# Fitting a nanobody to ribose 5-phosphate isomerase

How does a protein grip a helical surface crowded with charges? This site on ribose 5-phosphate isomerase from Clostridia mixes carboxylates with a few basic groups and small nonpolar patches. A binder must cover the nonpolar atoms while compensating polar groups for the water they lose.

Target sequence: MEYKDLKRYQYEKIIQILCQYNNIDENDIIPLLKDKECKYLLLLLLKSNKCTDEIILEEIMPSKTKTSIKYNFKKAEEKLYVNKDFREKYFEIQKIIKEII

Starting nanobody: QVQLVESGGGMVQPGGSLRLSCAASGFTFRSSDMAWVRRAPGKGPEWVSTIGYVLGSTYYADSVKGRFTISRDNAKNTLYLQMNSLKPEDTALYYCARPSPLSRSPSSLDYAYWGQGTQVTVSS

Folding the sequences together gives this model.
Amino acid sequence: MEYKDLKRYQYEKIIQILCQYNNIDENDIIPLLKDKECKYLLLLLLKSNKCTDEIILEEIMPSKTKTSIKYNFKKAEEKLYVNKDFREKYFEIQKIIKEII
Amino acid sequence: QVQLVESGGGMVQPGGSLRLSCAASGFTFRSSDMAWVRRAPGKGPEWVSTIGYVLGSTYYADSVKGRFTISRDNAKNTLYLQMNSLKPEDTALYYCARPSPLSRSPSSLDYAYWGQGTQVTVSS
Repeated sequence: MEYKDLKRYQYEKIIQILCQYNNIDENDIIPLLKDKECKYLLLLLLKSNKCTDEIILEEIMPSKTKTSIKYNFKKAEEKLYVNKDFREKYFEIQKIIKEII
Repeated sequence: QVQLVESGGGMVQPGGSLRLSCAASGFTFRSSDMAWVRRAPGKGPEWVSTIGYVLGSTYYADSVKGRFTISRDNAKNTLYLQMNSLKPEDTALYYCARPSPLSRSPSSLDYAYWGQGTQVTVSS
């Protein structure tokens, strides 16, 4: 099995964990992406786990351009810096991810 | 109680095709990764294919890439394996399996549950 297949599997596990943390039934990415906070968490968690392949990100977010994805990364990082509750949630989920990935 | 029941095996000539099915019950099928694994005569288990449930991504062993297609029907709680261009080395008992949630790789043989298997025999 190729390295890129293993990496794609990691994207799926991160999405799965985030959906479970937010009690999203069926782990459907669509409701996850409609909530701004969840979208920001997803982008930050993917980046922190080196899941930054633009082709895979476009599959996950087919309605978003490269520029829009970069903009949302920046906004998510700003929220992480200024918002304590969001930051605590991010680190809690990242800890769970590190135990699995 | 988790149950995985495979069907669709049989005898086929080299170059032929078969479609395997796996009826699943006792768990939330649509929220589970699913896999096909095979055991050839006198050999240990060999991972064949995995389908994820979040993105629907599919993963294949190099030996079956381009010939086999994994799919699922969440409404029917059914997993499928379309096998084309079959070769004698594909002869095996094929199992439907549910990967452990702790699995770090789609090719892991760490499965929480296994079916009984369905026999596929490819010979002249």

Residues are numbered sequentially along each chain, without an antibody numbering scheme. All structures and binding effects here are computed predictions, not measurements.

Initially, the binder's CDR1 loop meets target E26, CDR2 lies along the helix bearing target E12 and Q16, and CDR3 reaches target M1, Y9 and I100. Each variant is compared with its parent, the best design so far, and its replacements carry forward only if it becomes the new parent.

## 1. G52→A + Y59→N

What happens when CDR2 gains a methyl group and loses a ring?

Predicted binding is weaker. Binder G52 only grazes target E12, whereas binder Y59 rests against target D5 and Y9 and hydrogen-bonds to E12. Asparagine may be too short to do both jobs, but the variant has no reliable pose, and either replacement could be responsible.

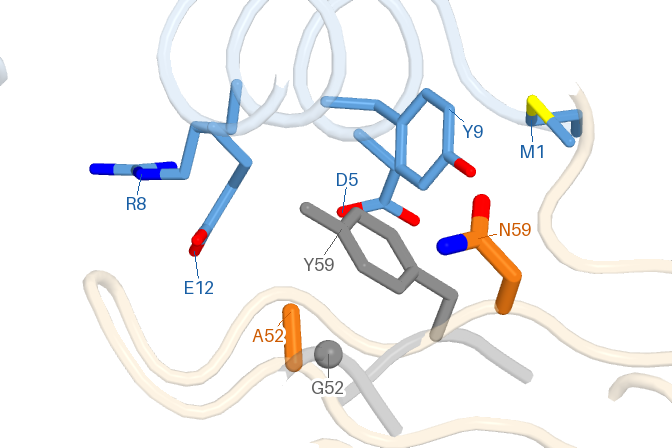
G52→A + Y59→N, with old side chains in gray, new ones in orange, and target residues including D5, Y9 and E12 in blue. Only one of the repeated predictions is pictured each time, with dashes for its possible hydrogen bonds; some don't hold up in repeat predictions, and the text doesn't count them.

## 2. Y59→K + P106→L

How do lysine in CDR2 and leucine in CDR3 fare?

The pair is predicted to be harmful. In the parent, binder Y59 and P106 both lean on target Y9, and the proline also meets target M1. The new contacts are uncertain, but flexible chains may fit this patch less well than rings, even when one offers a positive charge near acids.

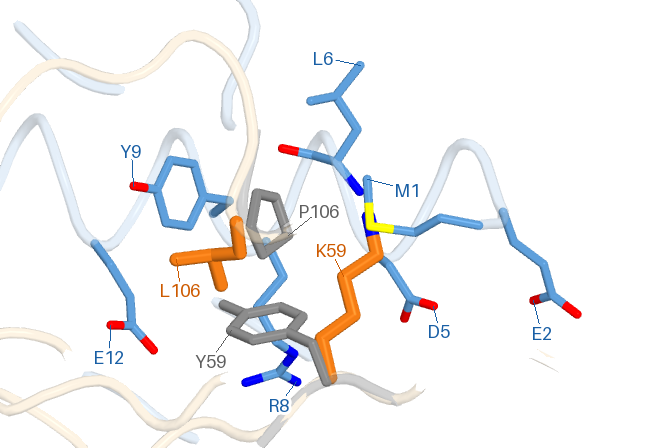
Y59→K + P106→L, overlaid on the parent's pose beside target M1, D5, Y9 and E12.

## 3. R104→V + S107→V

What do two valines do in CDR3?

They weaken predicted binding. Binder R104 lies against target I100 and hydrogen-bonds to its backbone, while binder S107 just brushes target M1. A valine side chain cannot supply that bond, a plausible cost, although the variant cannot be placed with confidence.

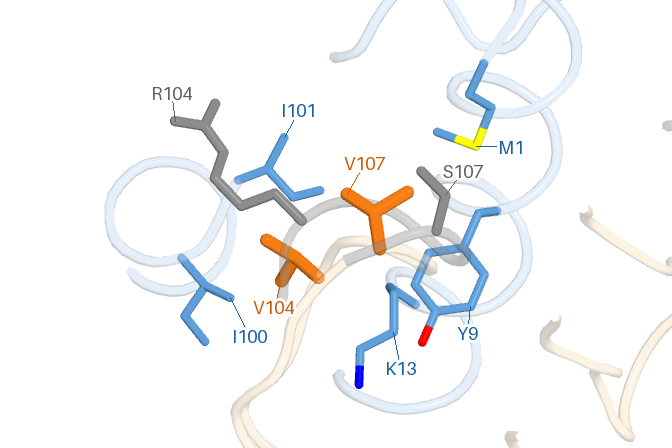
R104→V + S107→V near target M1, I100 and I101.

## 4. S31→N + G52→Y + S107→I

What follows from enlarging a small residue in each loop?

The combination is predicted to be harmful. The original residues make only glancing contact: binder S31 with target E26 and N27, G52 with target E12, and S107 with target M1. Lost contacts therefore explain little. Crowding is possible, but no dependable pose shows it.

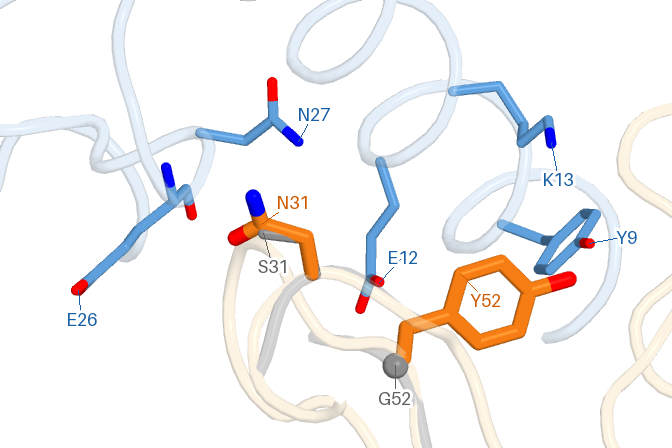
S31→N + G52→Y, superimposed on the parent's pose near target E12, E26 and N27.

## 5. R30→Q + Y59→H

Can glutamine and histidine stand in for arginine and tyrosine?

Binding is predicted to weaken. Neutral glutamine cannot keep the salt bridge from binder R30 in CDR1 to target E26. Histidine retains a ring but may not span target D5, Y9 and E12 as binder Y59 does. The new arrangement is unresolved.

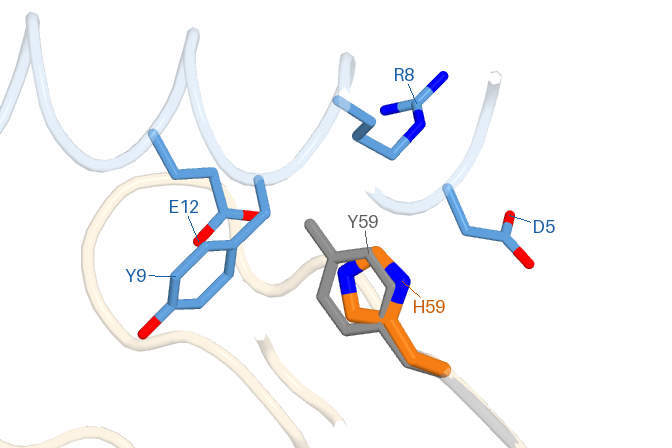
Y59→H, laid onto the parent's pose with target D5, R8, Y9 and E12.

## 6. R30→H + Y59→D + S107→M

How does a more acidic binder with an added methionine compare?

Its predicted binding is weaker, and its pose is uncertain. The binder gives up the arginine paired with target E26, and aspartate replaces the tyrosine beside target D5 and E12, where repulsion is plausible. The effect of methionine near target M1 is unknown.

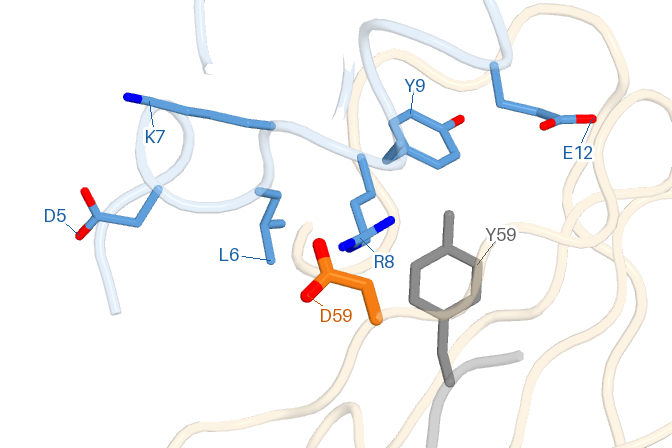
Y59→D among target D5, R8, Y9 and E12.

## 7. R30→L + P101→Y + R104→L

What if two arginines become leucines and a CDR3 proline becomes tyrosine?

These replacements are predicted to be harmful. Leucine can reproduce neither the salt bridge to target E26 nor the side-chain hydrogen bond to target I100. Binder P101 bonds to target K13 through its backbone, which proline may hold in position. Without a trustworthy pose, these remain possibilities.

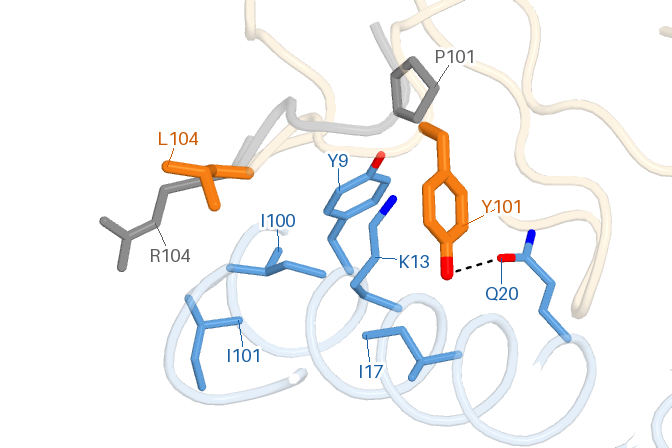
P101→Y + R104→L with target K13, Q20 and I100.

## 8. S31→R + S57→A

What comes of exchanging two serines for arginine and alanine?

Predicted binding is stronger, and this variant becomes the parent. Where serine hardly reached the target, binder R31 lies against target D25 and forms a salt bridge. Binder R30 also pairs with D25, so positive charge appears to suit this acidic loop.

In CDR2, A57 gives up serine's hydrogen bonds to target R8 and E12. Meanwhile, binder Y53 leaves target N27 and gains hydrogen bonds to target Q20 and, through its own backbone, E12. The gains seem to outweigh the losses, though neither replacement is tested alone.

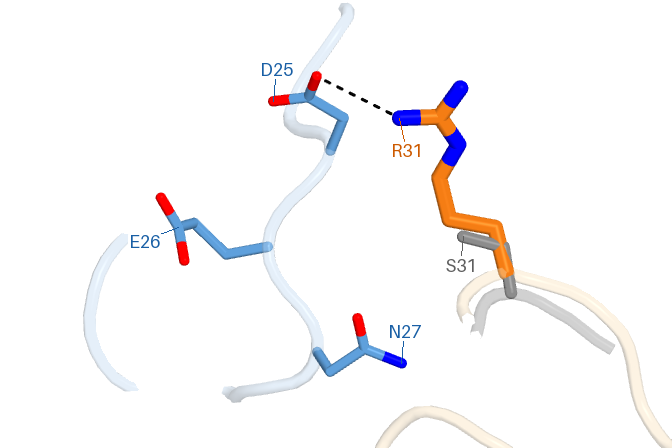
S31→R beside target D25, E26 and N27.

## 9. V54→I + L102→I

How much do two conservative replacements matter?

Predicted binding is far weaker. Binder V54 in CDR2 nestles against target I15, Q16 and D28, and binder L102 in CDR3 against target I100. Isoleucine adds a carbon at the first position and moves the branch at the second. No reliable pose emerges, and the contacts do not explain so large a loss.

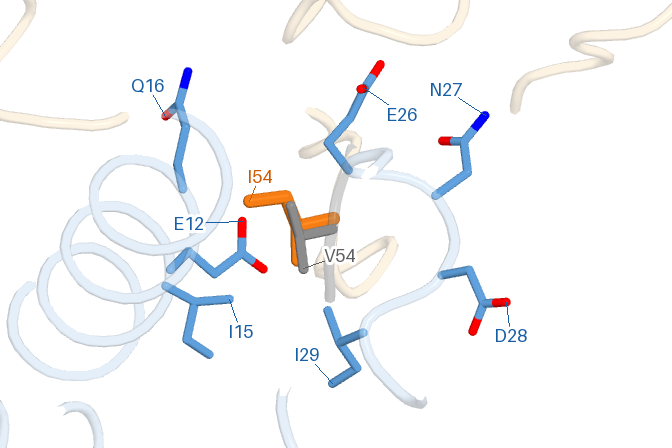
V54→I with target E12, I15, Q16 and D28.

## 10. R30→Q + V54→I + L55→G

What if isoleucine at 54 comes with a neighbouring glycine and a glutamine in CDR1?

The set is predicted to be very harmful. Binder L55 covers target E12, I15 and I60, and glycine has no side chain to do so. Glutamine also forfeits the salt bridge to target D25. The missing nonpolar contact is a reasonable suspect, but the variant's placement is unclear.

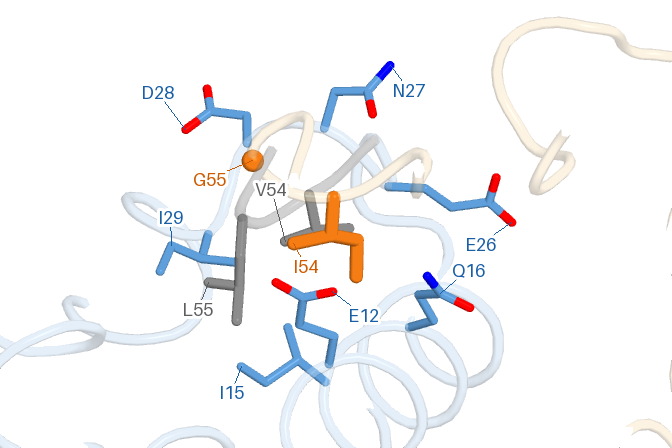
V54→I + L55→G near target E12, I15 and Q16.

## 11. R30→Q + A57→T + R104→S

How does a neutral polar replacement in each loop fare?

Binding is predicted to be much weaker, with no convincing pose. In this parent, binder R104 hydrogen-bonds to the backbone of target E99, I100 and I101, probably beyond serine's reach. The charge of binder R30 also disappears, and threonine's effect near target E12 cannot be separated out.

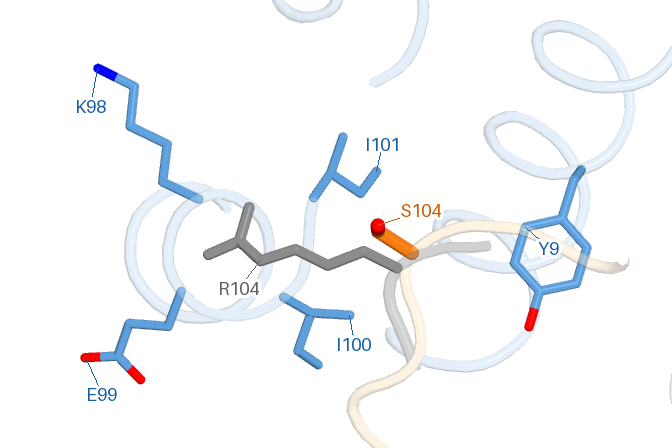
R104→S beside target E99, I100 and I101.

## 12. D33→L + P101→V

What happens when a CDR1 acid and a CDR3 proline give way to branched hydrocarbons?

Predicted binding falls sharply. Binder D33 sits near the like charge of target E12, but also hydrogen-bonds to target Q16, and leucine removes both features. Valine may disturb the backbone bond from binder P101 to target K13. The modelled complex is too uncertain to distinguish these effects.

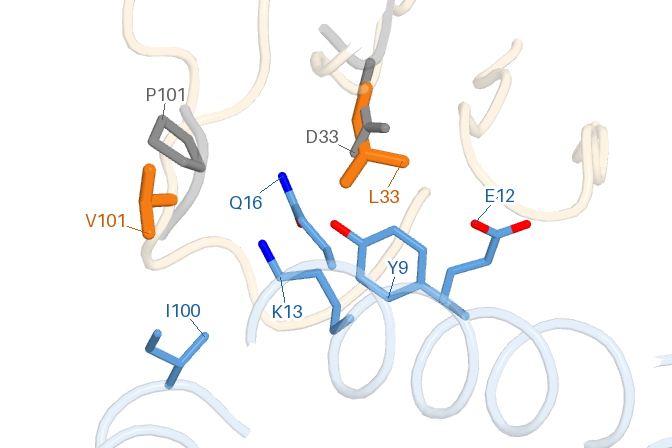
D33→L + P101→V with target E12, K13 and Q16.

## 13. R30→N + G52→R + V54→Y

What results from moving an arginine from CDR1 to CDR2 and adding a ring?

The change is predicted to be strongly harmful. Asparagine cannot form a salt bridge with target D25. Arginine could in principle pair with target E12, but it and tyrosine may overfill the space that binder G52 and V54 occupy along the helix. No secure pose confirms this.

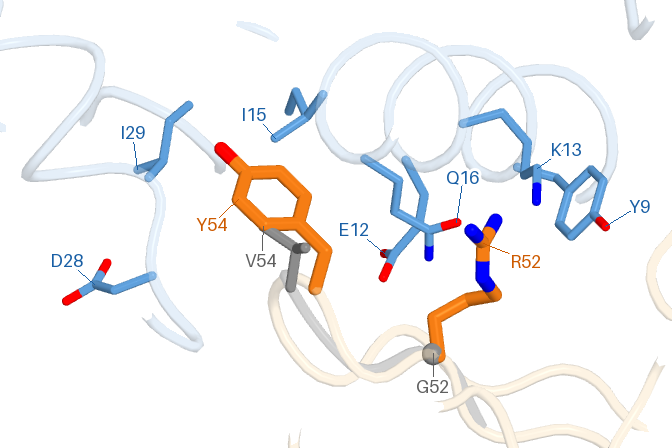
G52→R + V54→Y, overlaid on the parent's pose near target E12, I15 and Q16.

## 14. R30→G + A57→S + P101→S

How does restoring S57 work alongside two other small residues?

Predicted binding is much weaker. Serine might regain its bonds to target R8 and E12, but glycine loses the charge pairing with target D25, and removing binder P101 may loosen CDR3 at target K13. With the pose undetermined, no single cause can be assigned.

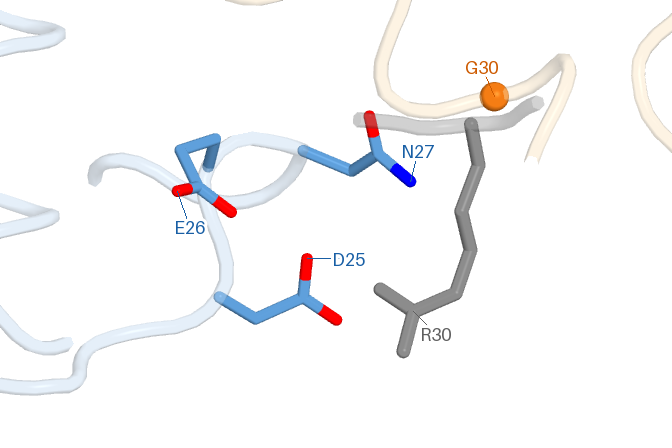
R30→G beside target D25, E26 and N27.

## 15. R30→G + V54→I + A57→Y

What if CDR1 loses a side chain while two in CDR2 grow?

The combination is predicted to be very helpful, and it becomes the parent. Whereas alanine only skimmed target E12, binder Y57 lies against target R8 and E12 and hydrogen-bonds to R8 and E59. Tyrosine seems suited to covering the carbon stems of charged residues while bonding to their tips.

Binder I54 keeps valine's packing partners and adds target E12, while binder G56 gains a backbone bond to E12 as positions 53 and 54 lose theirs. Binder G30 abandons the salt bridge to target D25, but binder R31 gains contact with target E26. Both G30 and I54 also occur in variants with weaker predicted binding, which points toward Y57 without isolating it.

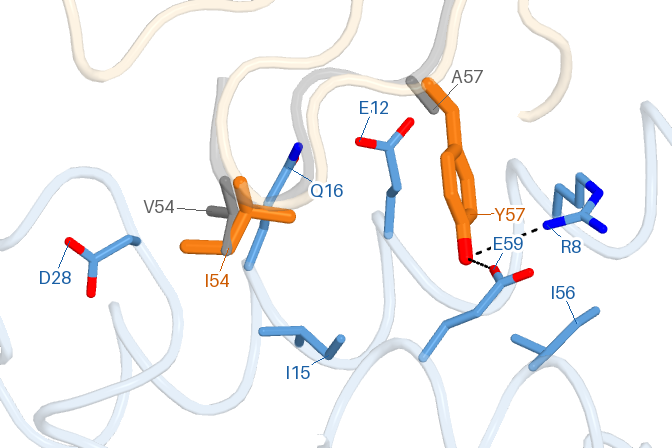
V54→I + A57→Y among target R8, E12, I15, Q16 and E59.

## 16. Y53→M + R104→G

What is the effect of methionine in CDR2 with glycine in CDR3?

Predicted binding weakens. Binder M53 meets target E26 in place of tyrosine's partners, Q16 and N27. Binder G104 scarcely reaches the target and loses arginine's bonds to the backbone of target E99, I100 and I101. Binder L102 also leaves I100. New hydrogen bonds to target Y9 and K13 apparently fail to compensate.

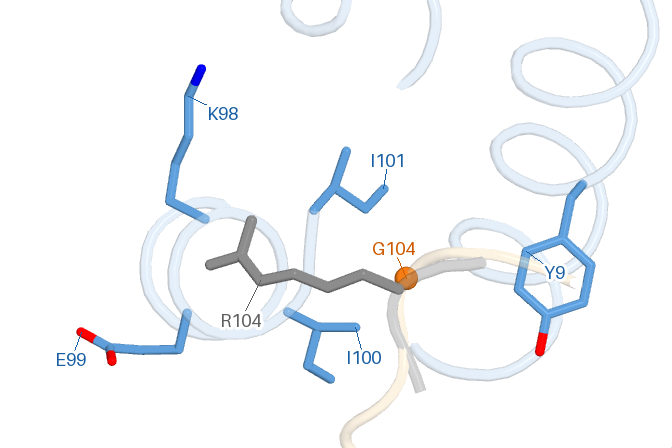
R104→G near target Y9, E99, I100 and I101.

## 17. Y53→L + R104→K + S105→N

Can lysine substitute for arginine when leucine and asparagine accompany it?

Together they are predicted to be very harmful. Binder K104 still touches target I100 but loses the bonds to the target backbone, suggesting that charge alone cannot replace arginine's fan of hydrogen-bond donors. Binder L53 keeps target N27 but loses Q16, while binder N105 settles against target L6, which serine only brushed. These contacts do not fully explain the size of the loss.

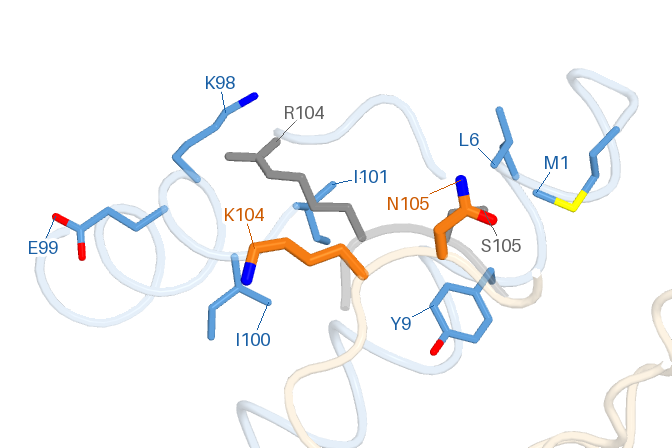
R104→K + S105→N with target L6, E99, I100 and I101.

## 18. G30→R + Y53→W + Y57→T

What happens when R30 returns and two CDR2 tyrosines are replaced?

Binding is predicted to be far weaker. Binder R30 recovers its salt bridge to target D25, and binder W53 stays against target Q16. Binder T57 hydrogen-bonds to target R8 and E12, but no longer reaches target E59 or covers E12, and binder G56 loses its backbone bond. The restored charge pair seems unable to offset these CDR2 changes.

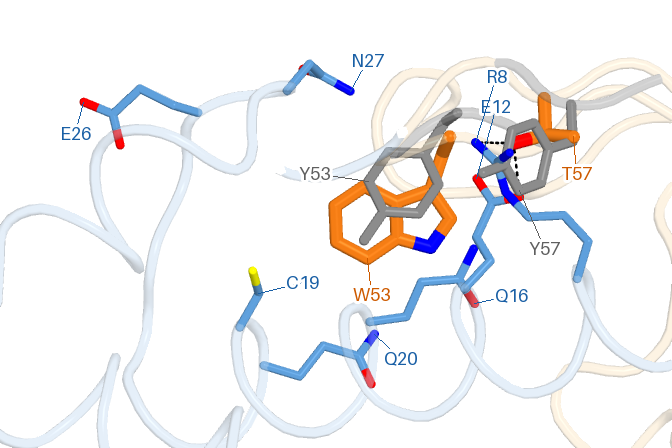
Y53→W + Y57→T beside target R8, E12, Q16 and N27.

## The resulting design

Variant 15 is the best overall, with predicted binding far stronger than the starting nanobody's and an interface modelled with moderate confidence. Relative to the start, it carries R30→G + S31→R + V54→I + S57→Y.

Final sequence: QVQLVESGGGMVQPGGSLRLSCAASGFTFGRSDMAWVRRAPGKGPEWVSTIGYILGYTYYADSVKGRFTISRDNAKNTLYLQMNSLKPEDTALYYCARPSPLSRSPSSLDYAYWGQGTQVTVSS

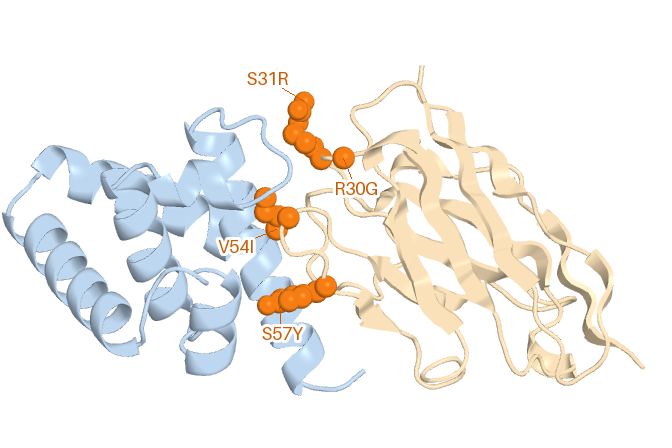
The whole final complex, with the target in pale blue, the binder in pale orange, and side chains that differ from the start as orange spheres.

## What this target wants from a binder

The predictions favor a CDR2 that combines packing with hydrogen bonds around target E12. Binder I54 and L55 supply branched nonpolar chains over target I15. Tyrosines flank them: binder Y53 at target Q16 and N27, Y57 at target R8 and E59, and Y59 at target D5 and Y9.

At the edges, the favored design places arginine at binder 31 beside the acidic loop and at 104 against the target's terminal backbone, while framework K65 pairs with target D5. Binder P101 and P106 may keep CDR3 in shape. Arginine at binder 30 appears dispensable in the final combination.

The predictions disfavor variants that enlarge binder G52, strip the side chain from L55, or replace those tyrosines, those prolines or R104. Because every variant combines replacements, these preferences are inferences, best supported where different substitutes repeatedly accompany weaker predicted binding, as at binder Y59 and R104.